User: The target is a PadR family transcriptional regulator.

Target sequence: MDDLTGLQRDLLFAVAGQDDPHYLAIKQDLQAYYEKAIYNGHDREFRTRRLFPNLDTLIEKELVERERRGQDMDRYHVTDEGYRVIDERHAWERERVDR

Starting binder sequence: SDEFEEKYMKDLTPEQKAAVEEMVKLVEKAKTKKEFDKWLEDSRKLAKKVGADFSDLIQPVAYIASDAIDKILAQ

Co-folded model of the target and the binder:
Amino acid sequence: MDDLTGLQRDLLFAVAGQDDPHYLAIKQDLQAYYEKAIYNGHDREFRTRRLFPNLDTLIEKELVERERRGQDMDRYHVTDEGYRVIDERHAWERERVDR
Amino acid sequence: SDEFEEKYMKDLTPEQKAAVEEMVKLVEKAKTKKEFDKWLEDSRKLAKKVGADFSDLIQPVAYIASDAIDKILAQ
């Protein structure tokens, strides 16, 4: 794992999964996921205030790029390097459970 | 905090900072998804009026008004 926190990895996957990757779509996807997670302890909720700082980290790491939209919400796209990180993690997980 | 100011606020003009404050006030009054959607549309118009990209204003608003936004989106 390329120095991503668990939240940043989840965020990367959420960006990859959106048909229309603006911040509300990404936020709602993660919120729904965390509301159903078995680790629903205090502060396990994905709060909106954490969204943009963590997106900025993914952009700084070149895993996500921002498409500016002027008078509309920006869109966020996983880069080729971001997909490499996703694929490596997914392959590692599959190897563990498919052995 | 200093990280918040450096990342999201320092490059905004005073008029744009005032727009952020107004967007925060208004979203804190929204109670329903319909009111939130109207707030988004009004906020796009405000960003245009003050010469900002919408996302440059929404980022600090999302940080400051997180509780209000989270409450609406959890409905």

Expert: All structures and binding effects discussed here come from computation, not from measurement.

User: The first trial mutates the binder's arginine 44 to lysine and aspartate 53 to alanine. Arg44, in helix 3, forms a salt bridge with the target's Asp72, while Asp53, in a loop, pairs with its Arg68 and rests against Gly70. Is this a better binder than the starting design?

Expert: Yes, it is predicted to be better, and it becomes the reference. Lys44 keeps the salt bridge and packs against Asp72. Ala53 retains only the Gly70 contact, and the binder's Phe4 now reaches the target's Pro53. The Arg68 pairing seems dispensable, though this trial cannot credit either mutation separately.

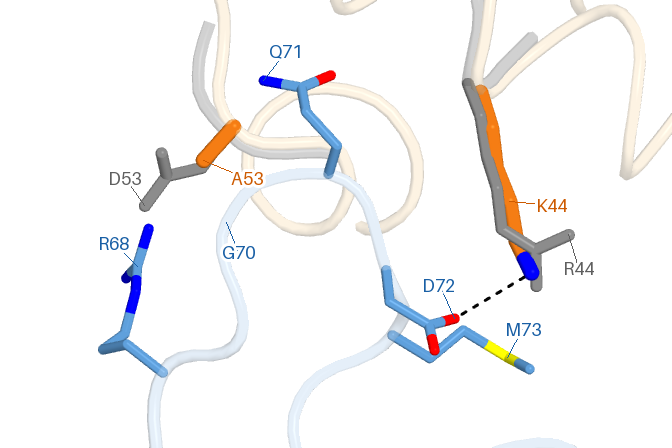
Arginine 44 to lysine and aspartate 53 to alanine, with old side chains gray, new ones orange, and target residues Arg68, Gly70 and Asp72 among those in blue. These views use one predicted model apiece and draw its polar contacts as dashes; the text follows the consensus of the predictions, so the two can differ.

User: In binder helix 4, Phe54 makes a backbone hydrogen bond with the target's Gly70 and lies against Gln71, Asp72 and Met73. Is phenylalanine 54 to tyrosine favourable or unfavourable?

Expert: Neither; it looks neutral in the prediction, so the reference stands. Tyr54 keeps those contacts and also touches and hydrogen-bonds to the target's Tyr23. The new bond may only repay the cost of taking the hydroxyl out of water.

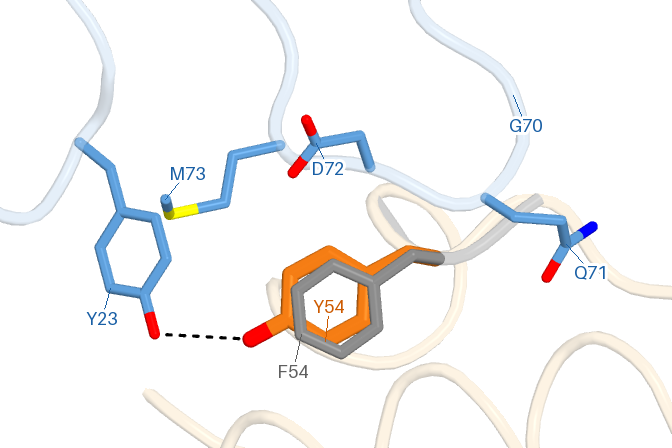
Phenylalanine 54 to tyrosine, with target residues Tyr23 and Gly70 through Met73.

User: Take serine 55 to arginine with tyrosine 63 to glutamate, both in helix 4. Ser55 hydrogen-bonds to the target's Asp74, and Tyr63 covers its Arg49 and Pro53. Which binds more tightly, variant or reference?

Expert: The reference does, by a large predicted margin. The variant has no reliable placement on the target, so its contacts cannot be read. Losing the aromatic ring could matter, as could fitting in arginine, but the two effects are inseparable here.

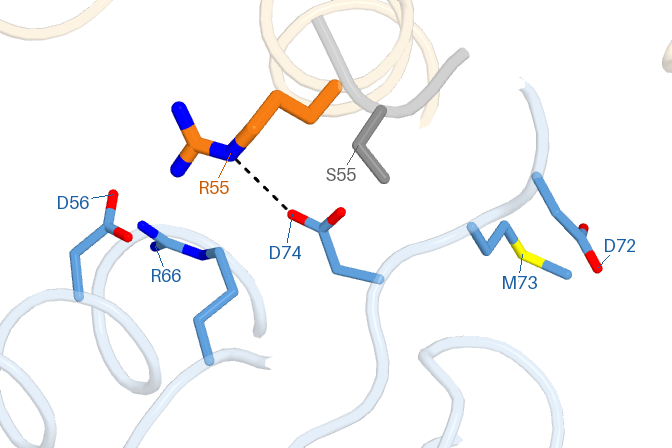
Serine 55 to arginine, near target residues Arg66 and Asp74.

User: The binder's Tyr8, in helix 1, touches the target's Phe52 and hydrogen-bonds to Asp56. Ser66, in helix 4, bonds to the backbone of the target's Thr48 and Arg49. Does tyrosine 8 to lysine with serine 66 to histidine compromise binding?

Expert: No, predicted binding is intact, though no better, and the reference stays. Lys8 forms a salt bridge with Asp56, while His66 trades the backbone bonds for packing against the target's Glu45 and Arg49. The binder's Phe4 picks up Phe52, so gains may offset losses.

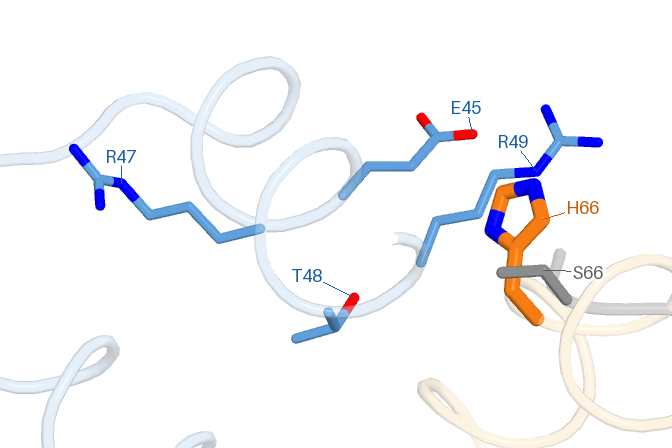
Serine 66 to histidine, with target residues Glu45, Thr48 and Arg49.

User: The binder's Ala53 rests against the target's Gly70. Does alanine 53 to lysine make a better binder?

Expert: No, it is predicted to be poorer. Lys53 still touches Gly70 but puts a positive charge near the target's Arg68. The binder's Phe4, Tyr8 and Tyr63 also lose packing on the target's Phe52 and Pro53. Repulsion may contribute, or this loop position may simply suit a small, uncharged residue.

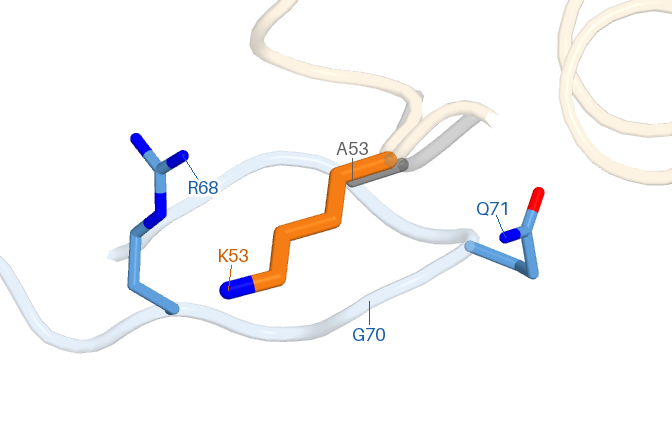
Alanine 53 to lysine, beside target residues Arg68, Gly70 and Gln71.

User: Phe4, in binder helix 1, packs against the target's Pro53. Is phenylalanine 4 to leucine favourable or unfavourable?

Expert: Neither; the computed effect is neutral, and it is not kept. Leu4 still reaches Pro53, although some packing elsewhere slips, including the binder's Tyr8 on the target's Phe52. A hydrophobic side chain seems sufficient here, aromatic or not.

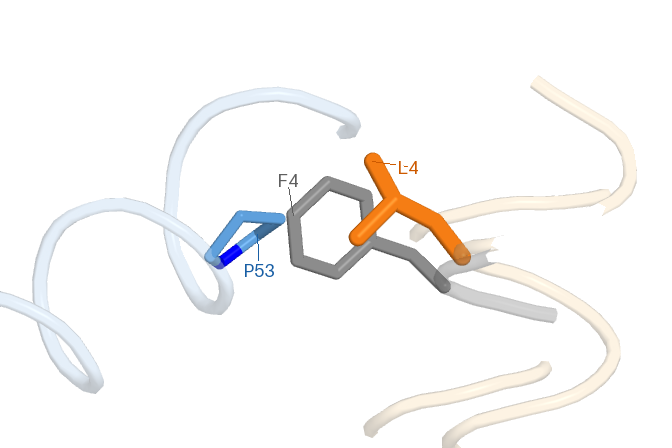
Phenylalanine 4 to leucine, against the target's Pro53.

User: Asp67, in binder helix 4, forms salt bridges with the target's Arg47 and Arg49. With aspartate 67 to arginine, which binds more tightly, variant or reference?

Expert: Neither; they look equivalent in the prediction, so the reference remains. Arg67 finds no lasting partner, while the binder's Tyr63 gains a hydrogen bond to Arg49 and its Tyr8 gains one to the target's Phe52 backbone. The lost salt bridges may be worth little, as is common where water competes.

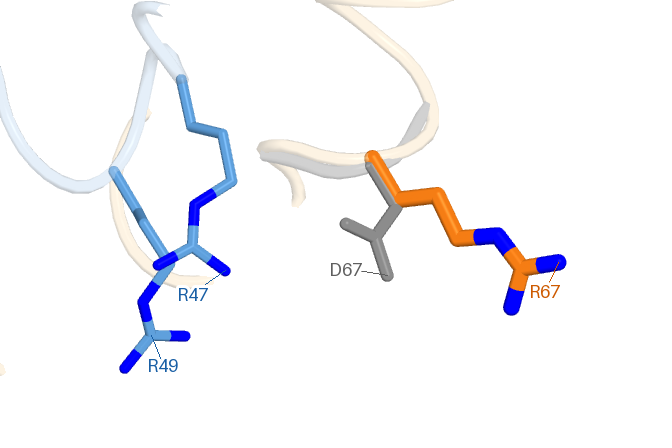
Aspartate 67 to arginine, near target residues Arg47 and Arg49.

User: The binder's Ser66 sits against the target's Thr48 and Arg49, bonding to their backbone. Does serine 66 to asparagine compromise binding?

Expert: Yes, predicted binding is compromised. Asn66 keeps both backbone bonds and packs against the target's Arg47 and Arg49, but the binder's Asp67 loses its salt bridge to Arg49 and Asp70 loses packing on Thr48. The amide may unsettle its neighbours. Size alone is an unlikely explanation, since histidine is tolerated alongside Lys8.

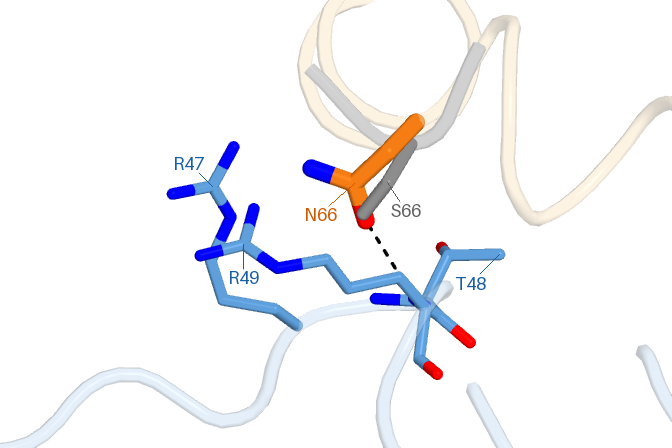
Serine 66 to asparagine, with target residues Arg47, Thr48 and Arg49.

User: In binder helix 1, Lys7 forms a salt bridge with the target's Asp56, and in helix 4, Ile69 only grazes its Thr48. Does lysine 7 to valine with isoleucine 69 to glutamine give a better binder?

Expert: No, a far poorer one is predicted. Val7 has no stable contact, and Gln69 just brushes the target's Leu24 and Gln28. The binder shifts, and its Lys48 and Ala52 lose their backbone bonds to the target's Gln71. Either the lost charge or the lost hydrophobic side chain could be responsible.

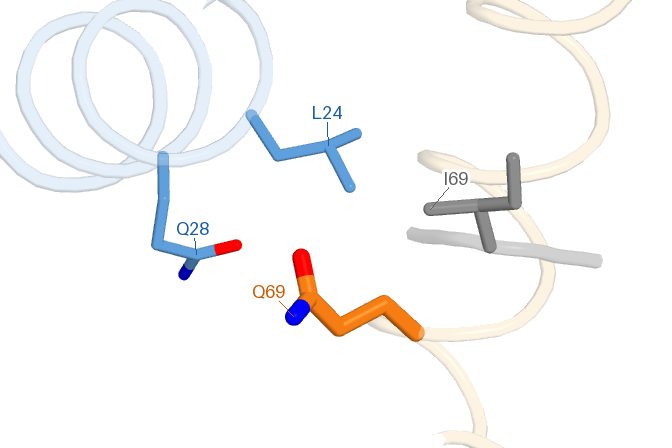
Isoleucine 69 to glutamine, near target residues Leu24 and Gln28, with the old binder laid onto the new pose.

User: Gln59, in binder helix 4, lies against the target's Phe52. Is glutamine 59 to tyrosine favourable or unfavourable?

Expert: Strongly unfavourable, by prediction. Tyr59 keeps Phe52 and adds hydrogen bonds to the target's Arg66 and Tyr76. However, the binder's Phe4, Tyr8 and Ser55 lose packing on the target's Pro53, Phe52 and Asp74, respectively. The rigid ring probably disrupts the surrounding fit more than its new bonds can repay.

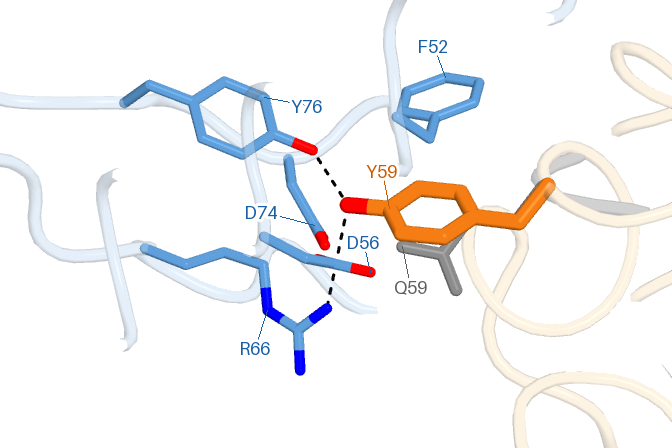
Glutamine 59 to tyrosine, with target residues Phe52, Arg66 and Tyr76.

User: Consider aspartate 67 to serine, at the binder position that pairs with the target's Arg47 and Arg49. Does the variant or the reference bind more tightly?

Expert: Neither; their modelled binding is about equal, and Asp67 stays. Ser67 makes no persistent contact, but the binder's Asp2 and Tyr63 form a salt bridge and a hydrogen bond, respectively, with Arg49. That arginine appears able to find other partners.

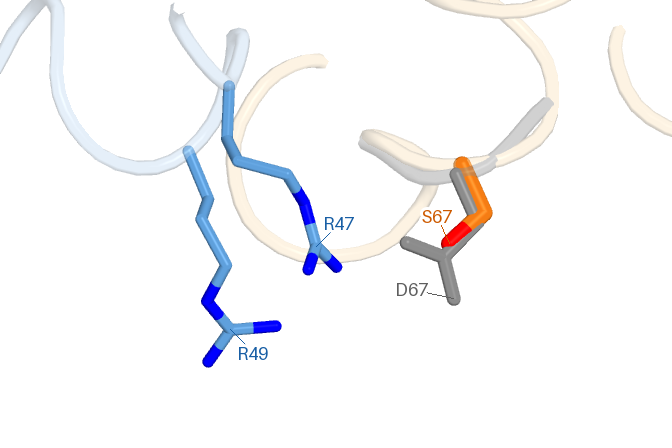
Aspartate 67 to serine, near target residues Arg47 and Arg49.

User: The binder's Ser55 touches and hydrogen-bonds to the target's Asp74. Does serine 55 to lysine compromise binding?

Expert: It doesn't; it strengthens predicted binding, and this variant becomes the reference. Lys55 packs against the target's Arg66 and Asp74, despite lying near the positive charges of Arg66 and Arg68. The binder's Tyr8 gains contacts with the target's Phe52 and Pro53, and Ala62 reaches its Tyr23, though the binder's Asp56 loses a salt bridge to Arg68. Improved packing may outweigh the repulsion. This also casts suspicion on Glu63 in the earlier pair, although arginine at 55 need not behave like lysine.

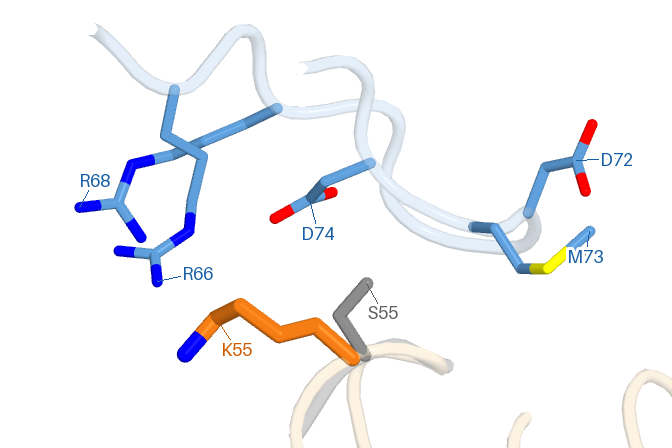
Serine 55 to lysine, with target residues Arg66, Arg68 and Asp74.

User: In this reference, the binder's Asp67 pairs with the target's Arg49 and sits near the like-charged Glu45. Does aspartate 67 to tyrosine make a better binder?

Expert: No, it is predicted to be far poorer, with no dependable binding arrangement. Arginine and serine are tolerated here in the previous reference, so losing the charge is an unlikely sole cause. The bulky ring may not fit, or Lys55 may change what this position accepts.

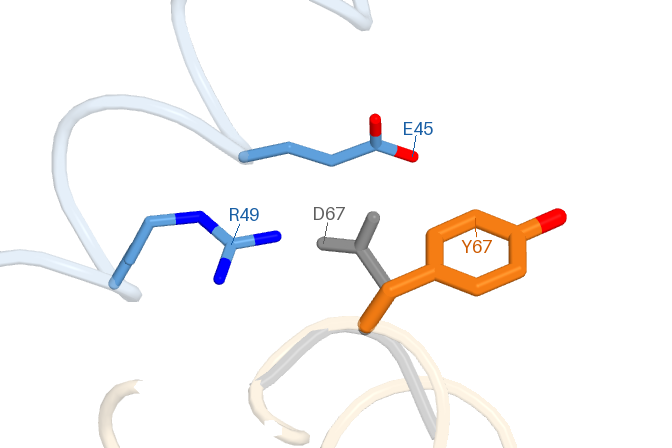
Aspartate 67 to tyrosine, near target residues Glu45 and Arg49, with the variant laid onto the earlier design's pose.

User: Ile64, in binder helix 4, hydrogen-bonds through its backbone to the target's Arg49. Is isoleucine 64 to tyrosine favourable or unfavourable?

Expert: Very unfavourable in the prediction, which cannot settle on a position for the binder. Tyrosine could make the same backbone bond, so the contacts do not explain this. Ile64 may instead support the binder's own fold.

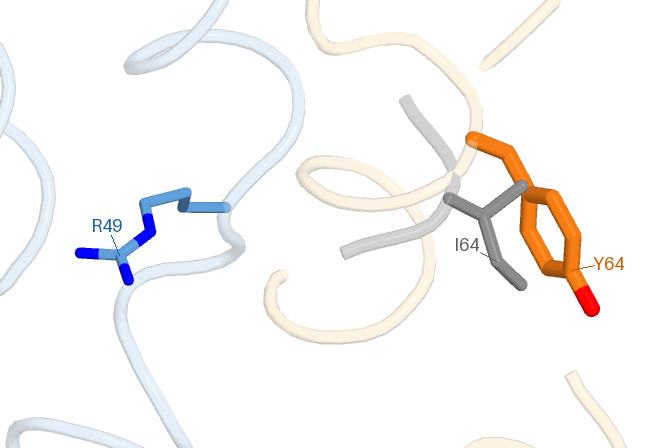
Isoleucine 64 to tyrosine, near the target's Arg49.

User: The binder's Ala53 now only skims the target's Gly70 and Gln71. With alanine 53 to aspartate, the starting residue, which binds more tightly, variant or reference?

Expert: The reference does, by a wide computed margin. Asp53 regains the salt bridge with the target's Arg68 and touches Gly70, but the binder's Phe4 loses the target's Pro53 and Tyr8 loses its hold on Phe52. Both charges at this position disturb that distant patch, suggesting that a small neutral residue lets the binder seat better. It also hints that alanine contributes to the first trial's gain.

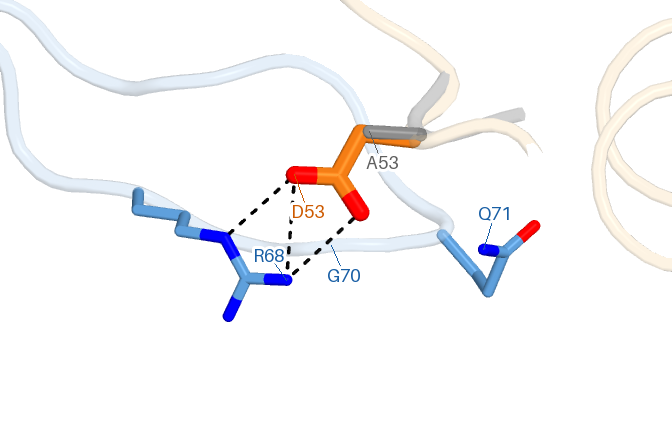
Alanine 53 to aspartate, beside target residues Arg68, Gly70 and Gln71.

User: The binder's Tyr8 covers the target's Phe52 and Pro53, hydrogen-bonding to the Phe52 backbone and Asp56. Lys48, in helix 3, touches the target's Gln71 and makes a backbone bond to it. Does tyrosine 8 to methionine with lysine 48 to serine compromise binding?

Expert: Yes, severely, according to the prediction. Met8 hardly reaches Phe52, and Ser48 has no consistent contact. The binder's Lys44 also loses the target's Asp72, and Phe36 loses its Leu24. Unlike tyrosine or lysine, methionine offers Asp56 no polar partner, which may matter, but Ser48 could equally be the cause.

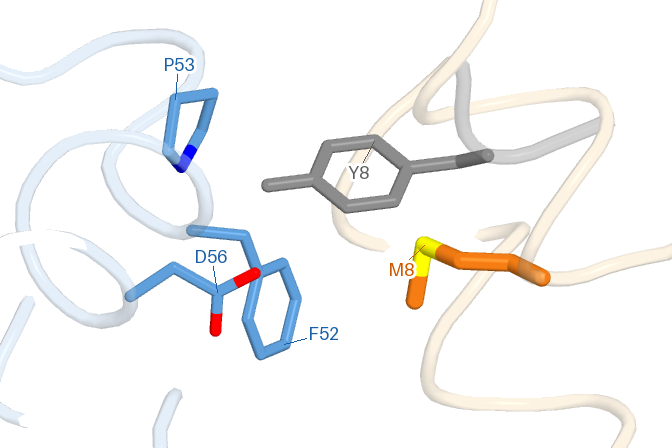
Tyrosine 8 to methionine, with target residues Phe52, Pro53 and Asp56.

User: Leu40, in binder helix 3, packs against the target's Leu24, and Ser66 now bonds to the target's Lys27 and Arg49 backbone. Does leucine 40 to alanine with serine 66 to asparagine give a better binder?

Expert: No, it is predicted to be much poorer, and no convincing complex emerges. Asn66 is harmful alone in the previous reference, and trimming Leu40 probably removes hydrophobic packing too, but their shares are unknown.

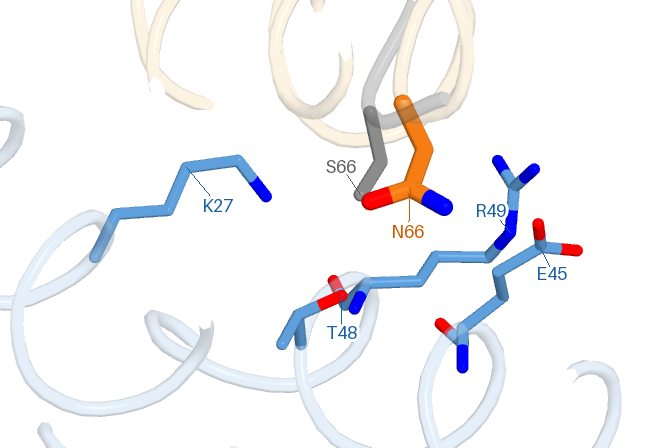
Serine 66 to asparagine, near target residues Lys27, Thr48 and Arg49, with the variant laid onto the earlier design's pose.

User: Which design is best overall?

Expert: The one carrying arginine 44 to lysine, aspartate 53 to alanine and serine 55 to lysine. It is predicted to bind far better than the starting design, with a confidently modelled interface.

Final binder sequence: SDEFEEKYMKDLTPEQKAAVEEMVKLVEKAKTKKEFDKWLEDSKKLAKKVGAAFKDLIQPVAYIASDAIDKILAQ

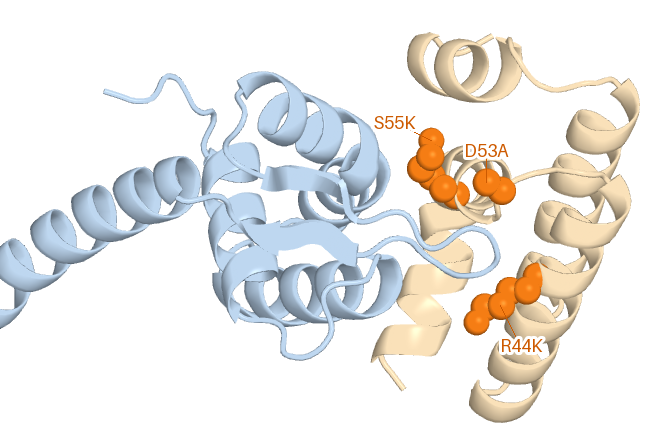
The whole final complex, with the target pale blue, the binder pale orange, and side chains that differ from the start as orange spheres.

User: What does this target want from a binder?

Expert: The predictions favor packing over the target's Phe52 and Pro53, using a hydrophobic residue at binder position 4, Tyr8, Gln59 and Ala62. Binder Lys7 and Tyr8 supply partners for the target's Asp56.

Along the target's loop from Gly70 to Asp74, they favor an aromatic residue at binder position 54, small, neutral Ala53, and Lys55, with Lys44 pairing with Asp72 and the backbones of Lys48 and Ala52 holding Gln71.

Elsewhere, binder Phe36 and Leu40 cover the target's Leu24, while Tyr63, Ile64 and Ser66 engage its Arg49, and Ile69 and Asp70 meet its Lys27. Several of these are changed only in pairs or never, so their individual importance is uncertain.

The predictions disfavor aspartate or lysine at binder position 53, asparagine at 66, and tyrosine at 59, 64 or 67. Preserving the overall fit appears to matter more than adding a salt bridge or hydrogen bond.